# Substitutions in a minibinder against a Nocardiopsis RHIM domain-containing protein

The target was a RHIM domain-containing protein from Nocardiopsis.

Target sequence: MSSPTEIATLAASAVVGAMANGTWSYLRGRCTELLEKHIPDGVESLLGRFDSYEETLEDTEPENRQVVTSTLTRVAARDLADVAGRSPDAAEDIRALADAAASVSGGEIVNIGTTFKNIEVGGDFNVSGRDNNITKGA

Starting binder sequence: MSREEIEAELARIRREFENIMENYSMLIEELMEMFRASREKGKSAKQARAIARLGDILFDDYEEAMEDVKRRMERLMKERAEMAESQ

This is the structural model for those sequences.
């Protein structure tokens, strides 16, 4: 029973993982088709954002790649969740995008465990005991 | 929505606002550490561009998240005010 937010997070993790593995070029077309179908007026903008994420990872030193991957996954998850919010039918296609991304990245091994550790999940991430008691040393 | 439902949702949105601020503070700290470590090792132009791009990406994401929270909060506060007027 995956919510659109969970699907978006999973898809973002898989897509950004593929970017980190150098396989974005194989996914770009599928991403374009998804965006053309569901948010045709936003294709250039959002695809450009994803291109920028890949460029950022490509320019990142190997020792920083895990942190950058985690950060960009969170940002991309919001991007894909927005698509699902604007087009309720998009969730199925976003799930298919996640499957395609996992396939080109070598599947099951890529970042499944690391992704969950490094990504504060969904709209509920950081729902911690600190959200209603932010008194700094006072 | 009932009055109680509106107040519960406003409280949830306030917690979301606080979580966004905390999360972005953590991400900014990580960005600053990357910058400091890169400076100590003699950063390339390539790495400097990556850090700058990531900063721009995070700032845009933060602005979008906060604007979304603002819109939702404003909508509920207007609904609450309209209920008070009808009483």
């Amino acid at each position: 029973m995956s919510s659109p937010t969970e699907i978006a997070t999973l898809a973002a993790s898989a897509v950004v993982g593929a970017m980190a593995n150098g396989t974005w070029s194989y996914l770009r077309g599928r991403c374009t088709e998804l965006l053309e179908k569901h948010i045709p007026d936003g294709v250039e903008s959002l695809l450009g954002r994803f291109d920028s994420y890949e460029e950022t990872l490509e320019d990142t030193e190997p020792e920083n790649r895990q942190v950058v991957t985690s950060t960009l996954t969170r940002v991309a998850a919001r991007d894909l969740a927005d698509v699902a919010g604007r087009s309720p039918d998009a969730a199925e296609d976003i799930r298919a995008l996640a499957d395609a991304a996992a396939s080109v990245s070598g599947g099951e091994i890529v970042n499944i465990g690391t992704t969950f550790k490094n990504i504060e999940v969904g709209g509920d991430f950081n729902v911690s005991g600190r959200d209603n008691n932010i008194t700094k040393g006072a | 929505m009932s009055r109680e439902e509106i107040e519960a949702e406003l409280a949830r949105i306030r917690r979301e606002f606080e979580n966004i601020m905390e999360n972005y503070s953590m991400l900014i700290e990580e960005l600053m550490e990357m910058f400091r470590a890169s400076r100590e090792k003699g950063k390339s132009a390539k790495q400097a561009r990556a850090i700058a791009r990531l900063g721009d990406i995070l700032f845009d994401d933060y602005e979008e998240a906060m604007e979304d929270v603002k819109r939702r909060m404003e909508r509920l506060m207007k609904e609450r005010a309209e209920m008070a007027e009808s009483q």

All structures and binding outcomes here were computed, not measured.

## Leu54Ile, Ile57Val and Leu58Ala

The starting binder served as the initial reference. On its second helix, Leu54 rested against target Leu72, Ile57 against target Tyr53, Leu72 and Val75, and Leu58 against target Thr71.

The predicted affinity conferred by Leu54Ile, Ile57Val and Leu58Ala trailed far behind that of the reference. No reliable bound arrangement emerged. Shrinking or reshaping these side chains together probably undermined a hydrophobic patch, though their separate effects are unknown.

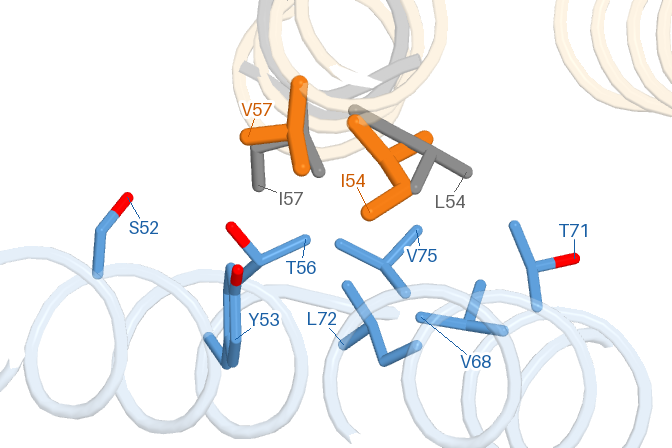
Leu54Ile and Ile57Val overlaid on the earlier pose near target Tyr53, Leu72 and Val75, with old side chains gray, new ones orange and target residues blue. These views use one predicted model apiece and draw its polar contacts as dashes; some don't hold up in repeat predictions, and the text doesn't count them.

## Lys46His

Lys46, on the binder's second helix, lay against target Asp59. In predicted binding, Lys46His versus the reference went to the reference.

The binder shifted, and histidine only grazed that aspartate. Being shorter and mostly uncharged, it was probably a poorer partner for an acidic residue.

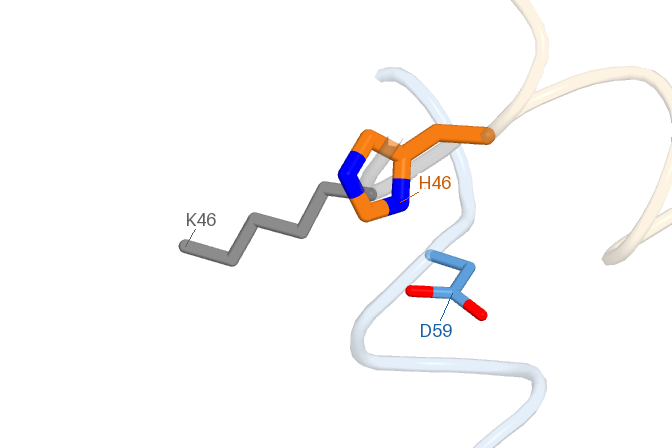
Lys46His beside target Asp59.

## Leu27Phe

Leu27, on the binder's first helix, lightly brushed target Thr71 and Arg74. The Leu27Phe design's modelled grip was about as tight as before, so the reference stayed.

The ring settled against target Arg74 and the binder moved. Among other changes, binder Lys43 gained a salt bridge to target Glu63, while binder Met34 lost contact with target Val68. Gains and losses may have cancelled.

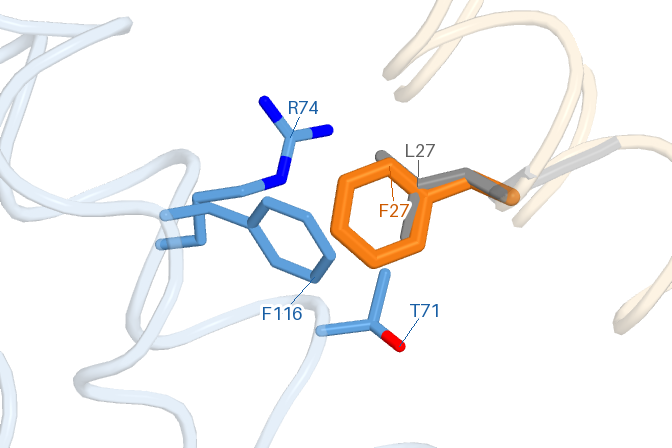
Leu27Phe near target Thr71, Arg74 and Phe116, with the old binder overlaid on the new pose.

## Glu30Asn, Lys46Arg and Gln47Ala

Binder Glu30, on the first helix, touched target Val67. On the second, Lys46 met target Asp59 and Gln47 hydrogen-bonded to the backbone of target Glu61. Incorporating Glu30Asn, Lys46Arg and Gln47Ala was predicted to leave affinity about the same, and the set was not kept.

Asn30 still touched target Val67. Arg46 formed a salt bridge with target Asp59 and a hydrogen bond to the backbone of target Glu58, but Ala47 lost glutamine's hydrogen bond, possibly offsetting the gain.

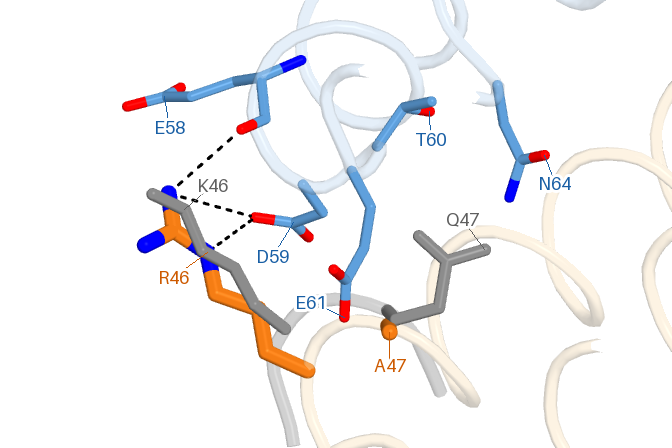
Gln47Ala and Lys46Arg near target Glu58, Asp59 and Glu61.

## Asn23Leu

Asn23, on the binder's first helix, leaned on target Phe125. The computed affinity conferred by Asn23Leu roughly equalled that of the reference, which was retained.

In a shifted pose, leucine lay against target Arg74 instead, and binder Ser44 gained a hydrogen bond to target Glu61. The exchange apparently offered little net benefit.

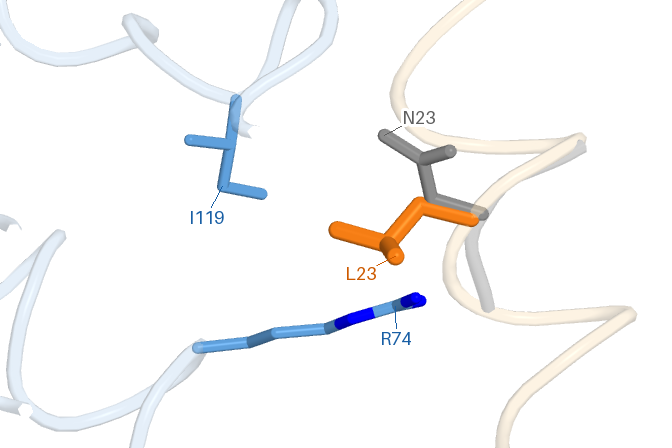
Asn23Leu near target Arg74 and Ile119, with the old binder overlaid on the new pose.

## Arg15Leu

Arg15, earlier on the binder's first helix, had no consistent contact with the target. Arg15Leu versus the reference was effectively a tie in predicted binding, and the substitution was dropped.

Leucine found no lasting partner either, which suggests that this position lay outside the working interface.

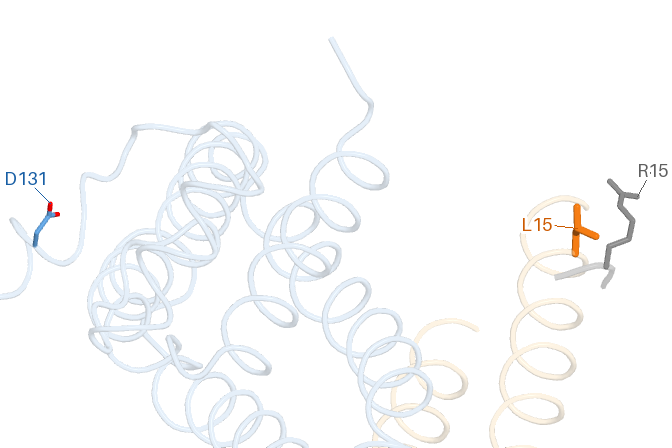
Arg15Leu with target Asp131.

## Asp60Arg

Asp60 sat on the binder's second helix without a steady partner on the target. The Asp60Arg design's predicted grip was tighter than before, and it became the reference.

As the pose adjusted, arginine hydrogen-bonded to target Tyr53 and lay along target Arg49, despite their shared positive charge. Its longer reach probably gained enough to outweigh that repulsion.

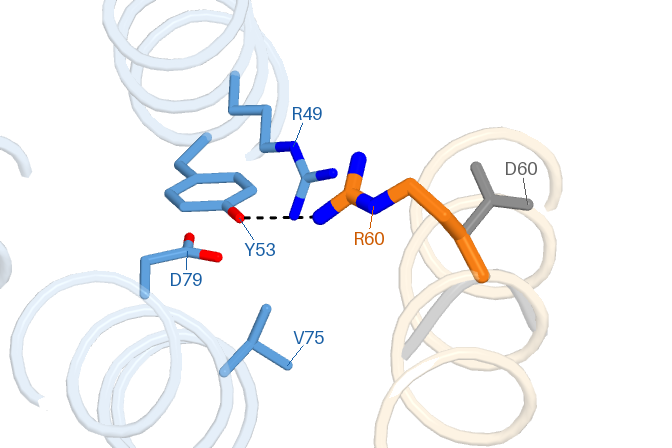
Asp60Arg among target Arg49, Tyr53, Val75 and Asp79.

## Asn23Asp, Lys43Arg and Leu76Ala

In the new reference, binder Asn23 skimmed target Arg74 and Phe116. Lys43, in the binder's loop, touched target Glu61 and formed a salt bridge with target Glu63, while Leu76 on the second helix had no regular partner. Incorporating Asn23Asp, Lys43Arg and Leu76Ala hardly altered predicted affinity, so the reference stood.

Asp23 only grazed target Arg74, and neither Arg43 nor Ala76 engaged the target consistently. The loop's salt bridge therefore seemed dispensable.

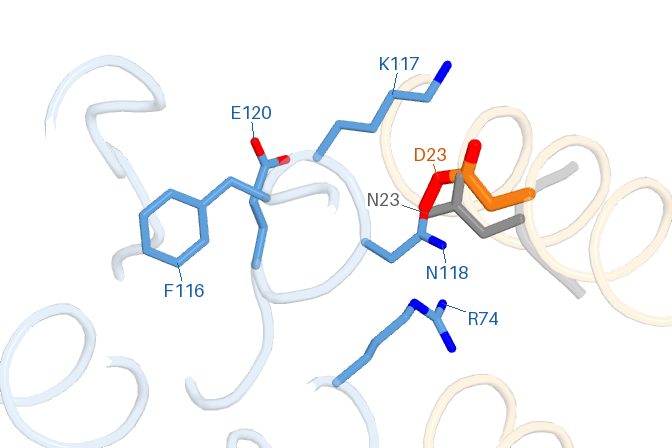
Asn23Asp near target Arg74, Phe116 and Lys117.

## Arg53His

Arg53, on the binder's second helix, formed a salt bridge with target Asp59. The predicted affinity conferred by Arg53His fell short of the reference's.

The bridge disappeared, the binder moved, and histidine made only glancing contact with target Thr56. As at binder position 46, it probably lacked the length and charge to pair with the aspartate.

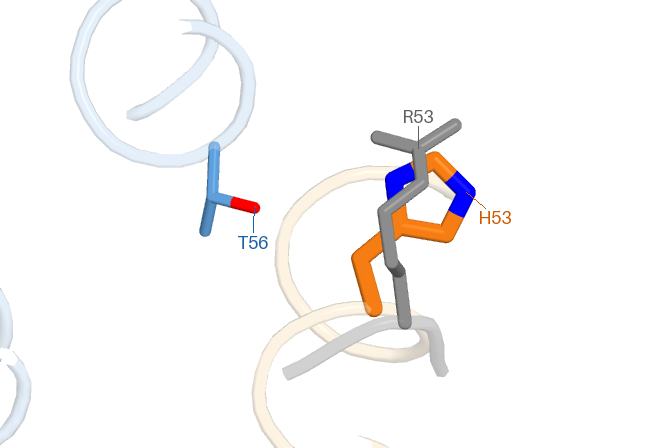
Arg53His beside target Thr56, with the old binder overlaid on the new pose.

## Arg15His, Lys41Tyr and Ile57Lys

On the binder's first helix, Arg15 brushed target Val121 and Lys41 formed a salt bridge with target Glu63. Binder Ile57 nestled among target Tyr53, Leu72 and Val75. For Arg15His, Lys41Tyr and Ile57Lys versus the reference, predicted binding favored the reference by a wide margin.

The binder adopted a different pose, with His15 disengaged, Tyr41 against target Asn64, and Lys57 against target Gly48 and Arg49. The cost of burying a charge in the hydrophobic patch is a likely cause, although the lost salt bridge may have contributed.

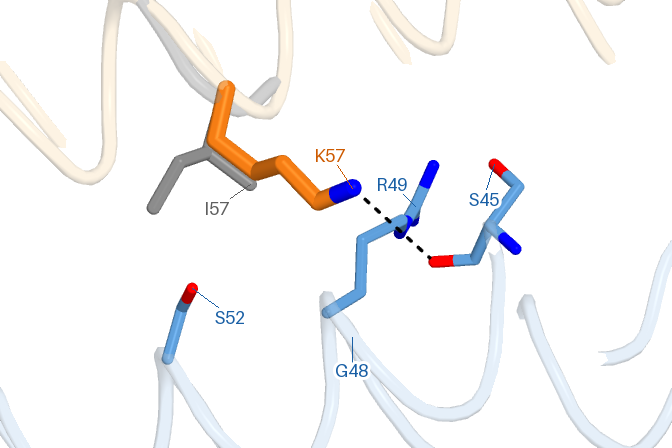
Ile57Lys near target Gly48 and Arg49, with the old binder overlaid on the new pose.

## Lys46Arg, Ala50Val and Arg53Glu

Binder Lys46, Ala50 and Arg53 all converged on target Asp59, with Arg53 supplying a salt bridge. With Lys46Arg, Ala50Val and Arg53Glu, the modelled grip was looser than before.

In a shifted pose, Arg46 bridged to that aspartate and Val50 rested against it, but Glu53 scarcely reached target Thr56. Reversing a charge beside an acidic surface plausibly hurt, in line with Arg53His, though this design did not isolate the effect.

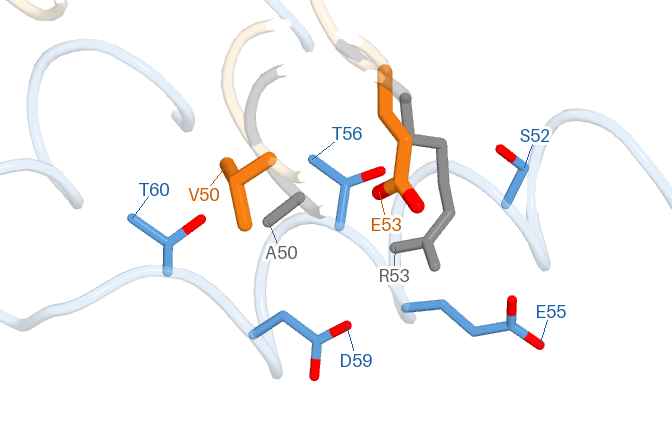
Arg53Glu and Ala50Val near target Glu55, Thr56 and Asp59.

## Lys46Gln, Leu58Tyr and Glu64Met

Along the binder's second helix, Lys46 touched target Asp59, Leu58 touched target Thr71, and Glu64 formed a salt bridge with target Arg49 while lying near target Asp79. Incorporating Lys46Gln, Leu58Tyr and Glu64Met was predicted to reduce affinity sharply.

The binder could not be placed with confidence, so its new contacts are unknown. Tyrosine may have been too bulky for leucine's place, and the other substitutions removed potentially useful charges.

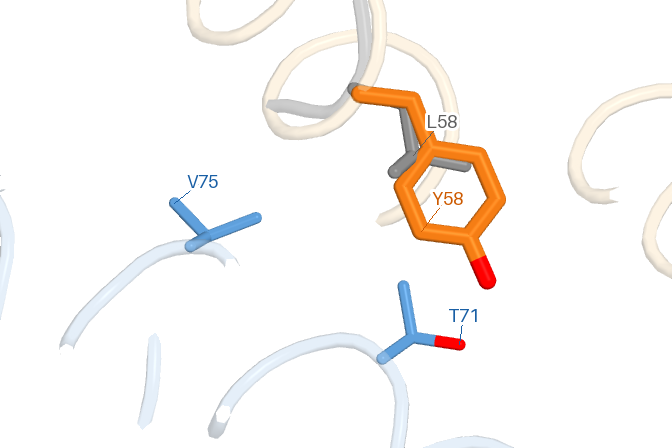
Leu58Tyr overlaid on the earlier pose near target Thr71 and Val75.

## Glu30Gln, Lys43Arg and Asp61Ser

Binder Glu30 lay against target Val67, and binder Lys43 engaged target Glu61 and Glu63. Asp61, on the binder's second helix, touched target Val75 and formed a salt bridge with target Arg78. The predicted affinity conferred by Glu30Gln, Lys43Arg and Asp61Ser exceeded that of the reference, and all three were carried forward.

The pose shifted, with Gln30 still on target Val67 and Ser61 still on target Val75. The salt bridges from binder positions 43 and 61 were gone, so the contacts do not readily explain the gain.

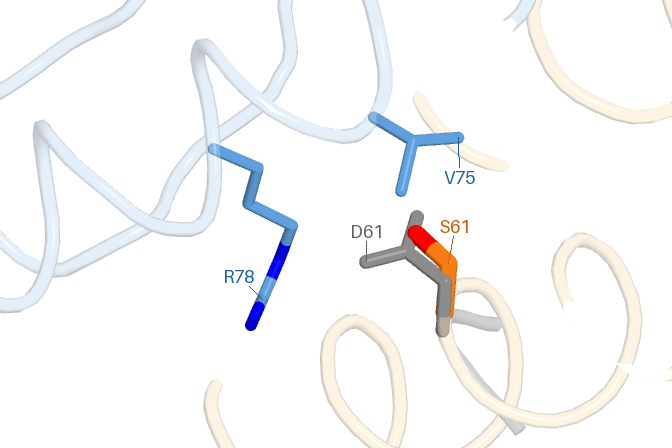
Asp61Ser near target Val75 and Arg78, with the old binder overlaid on the new pose.

## Gln30His, Glu64Trp and Arg72Lys

Binder Gln30 touched target Val67. On the second helix, Glu64 paired with target Arg49 and Arg72 faintly contacted target Asp124. Setting Gln30His, Glu64Trp and Arg72Lys against the reference gave the reference a large advantage in computed binding.

His30 kept the valine contact and Lys72 had no stable partner. Trp64 lay against target Arg78, Asp79 and Asp82 in a shifted pose. Losing the salt bridge to target Arg49 may have mattered most, since the design containing Glu64Met also fared badly, but neither substitution was tested alone.

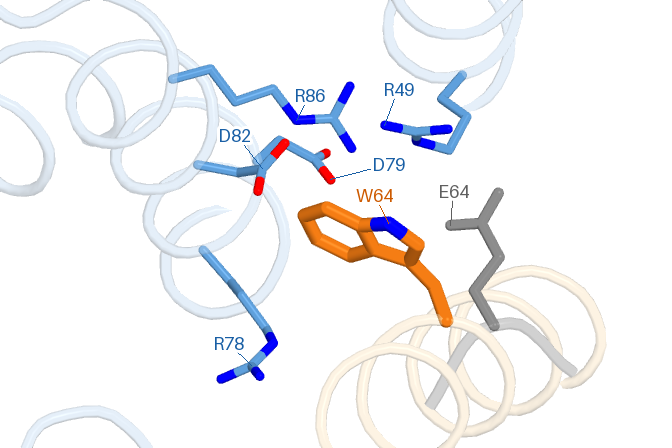
Glu64Trp among target Arg49, Arg78, Asp79 and Asp82.

## Arg53Pro, Ala65Trp and Asp68Leu

On the binder's second helix, Arg53 lay across target Ser52 and Thr56 and bridged to target Asp59. Binder Ala65 rested on target Arg78, which binder Asp68 just reached. With Arg53Pro, Ala65Trp and Asp68Leu, the predicted grip was far looser than before.

No dependable pose was found. Proline cannot form the salt bridge and tends to disrupt helices, while tryptophan may have crowded a space suited to alanine. Either could account for the decline.

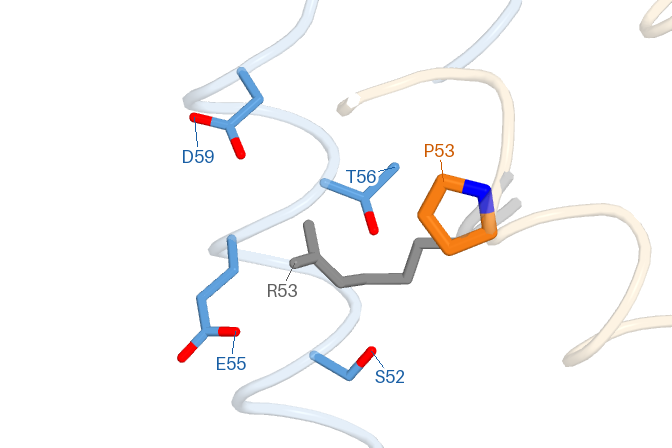
Arg53Pro overlaid on the earlier pose near target Ser52, Thr56 and Asp59.

## Asn23Asp, Leu27Met and Lys46Arg

In the reference, binder Asn23 touched target Phe125, Leu27 lay against target Thr71 and Arg74, and Lys46 met target Asp59. Incorporating Asn23Asp, Leu27Met and Lys46Arg was predicted to boost affinity, and this design became the reference.

Asp23 formed a salt bridge with target Arg74, Met27 preserved leucine's contacts, and binder Tyr24 settled onto target Arg78. Arg46 bridged to target Asp59 and hydrogen-bonded to the backbone of target Glu58. Better charge pairing probably helped. However, Asn23Asp and Lys46Arg had each appeared in designs that did not improve, so any benefit may depend on the surrounding sequence.

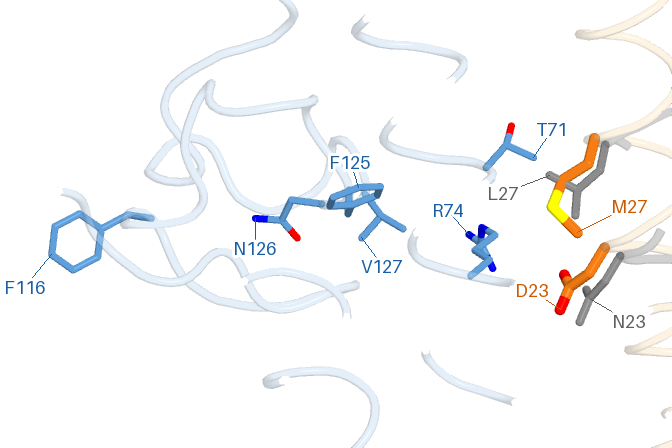
Leu27Met and Asn23Asp near target Thr71, Arg74 and Phe125.

## Leu76Ala

Leu76, far along the binder's second helix, made no sustained contact with the target. The expected affinity conferred by Leu76Ala about matched that of the reference, and the substitution was not kept.

Alanine was similarly disengaged, as would be expected for a position away from the interface.

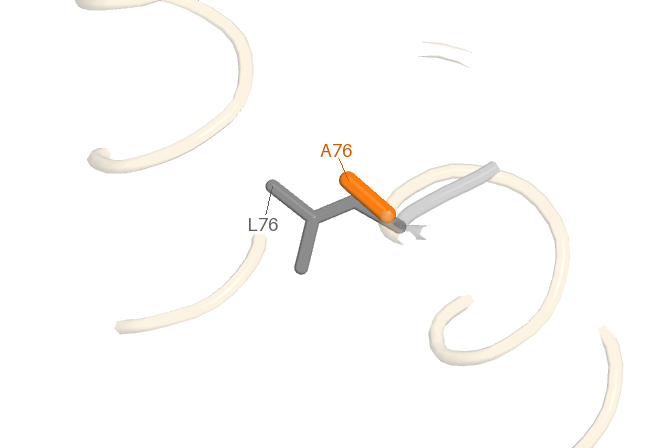
Leu76Ala with the old binder overlaid on the new pose and no target residue close enough to draw.

## The best design and what this target wants

The best design combined Asn23Asp, Leu27Met, Glu30Gln, Lys43Arg, Lys46Arg, Asp60Arg and Asp61Ser. Its predicted binding was far better than the starting binder's, and its interface was modelled with confidence.

Final binder sequence: MSREEIEAELARIRREFENIMEDYSMMIEQLMEMFRASREKGRSARQARAIARLGDILFRSYEEAMEDVKRRMERLMKERAEMAESQ

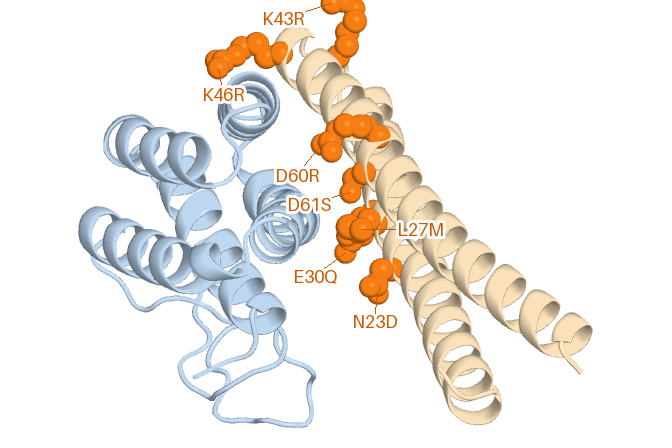
The whole final complex, with the target pale blue, the binder pale orange and side chains that differ from the start as orange spheres.

The predictions favor a hydrophobic center on the binder's second helix, with Leu54, Ile57 and Leu58 covering target Tyr53, Thr71, Leu72 and Val75. Beside it, they favor long, positive side chains at binder positions 46 and 53, facing target Asp59. On the other side, they favor binder Arg60 reaching target Tyr53 and Asp79, and probably Glu64 paired with target Arg49. Asp60Arg was the only substitution that improved predicted binding when tried alone.

The best design also placed an acid at binder position 23 against target Arg74, a flexible hydrophobic residue at 27, and neutral polar residues at 30 and 61, although these were favored only in combination. Binder positions 15 and 76 seemed to matter little.

The predictions argue against histidine at binder position 46 or 53. With less certainty, because the substitutions came in groups, they also discourage shrinking the hydrophobic center or adding charge to it, putting an acid or proline at 53, and placing large aromatic side chains at 58, 64 or 65.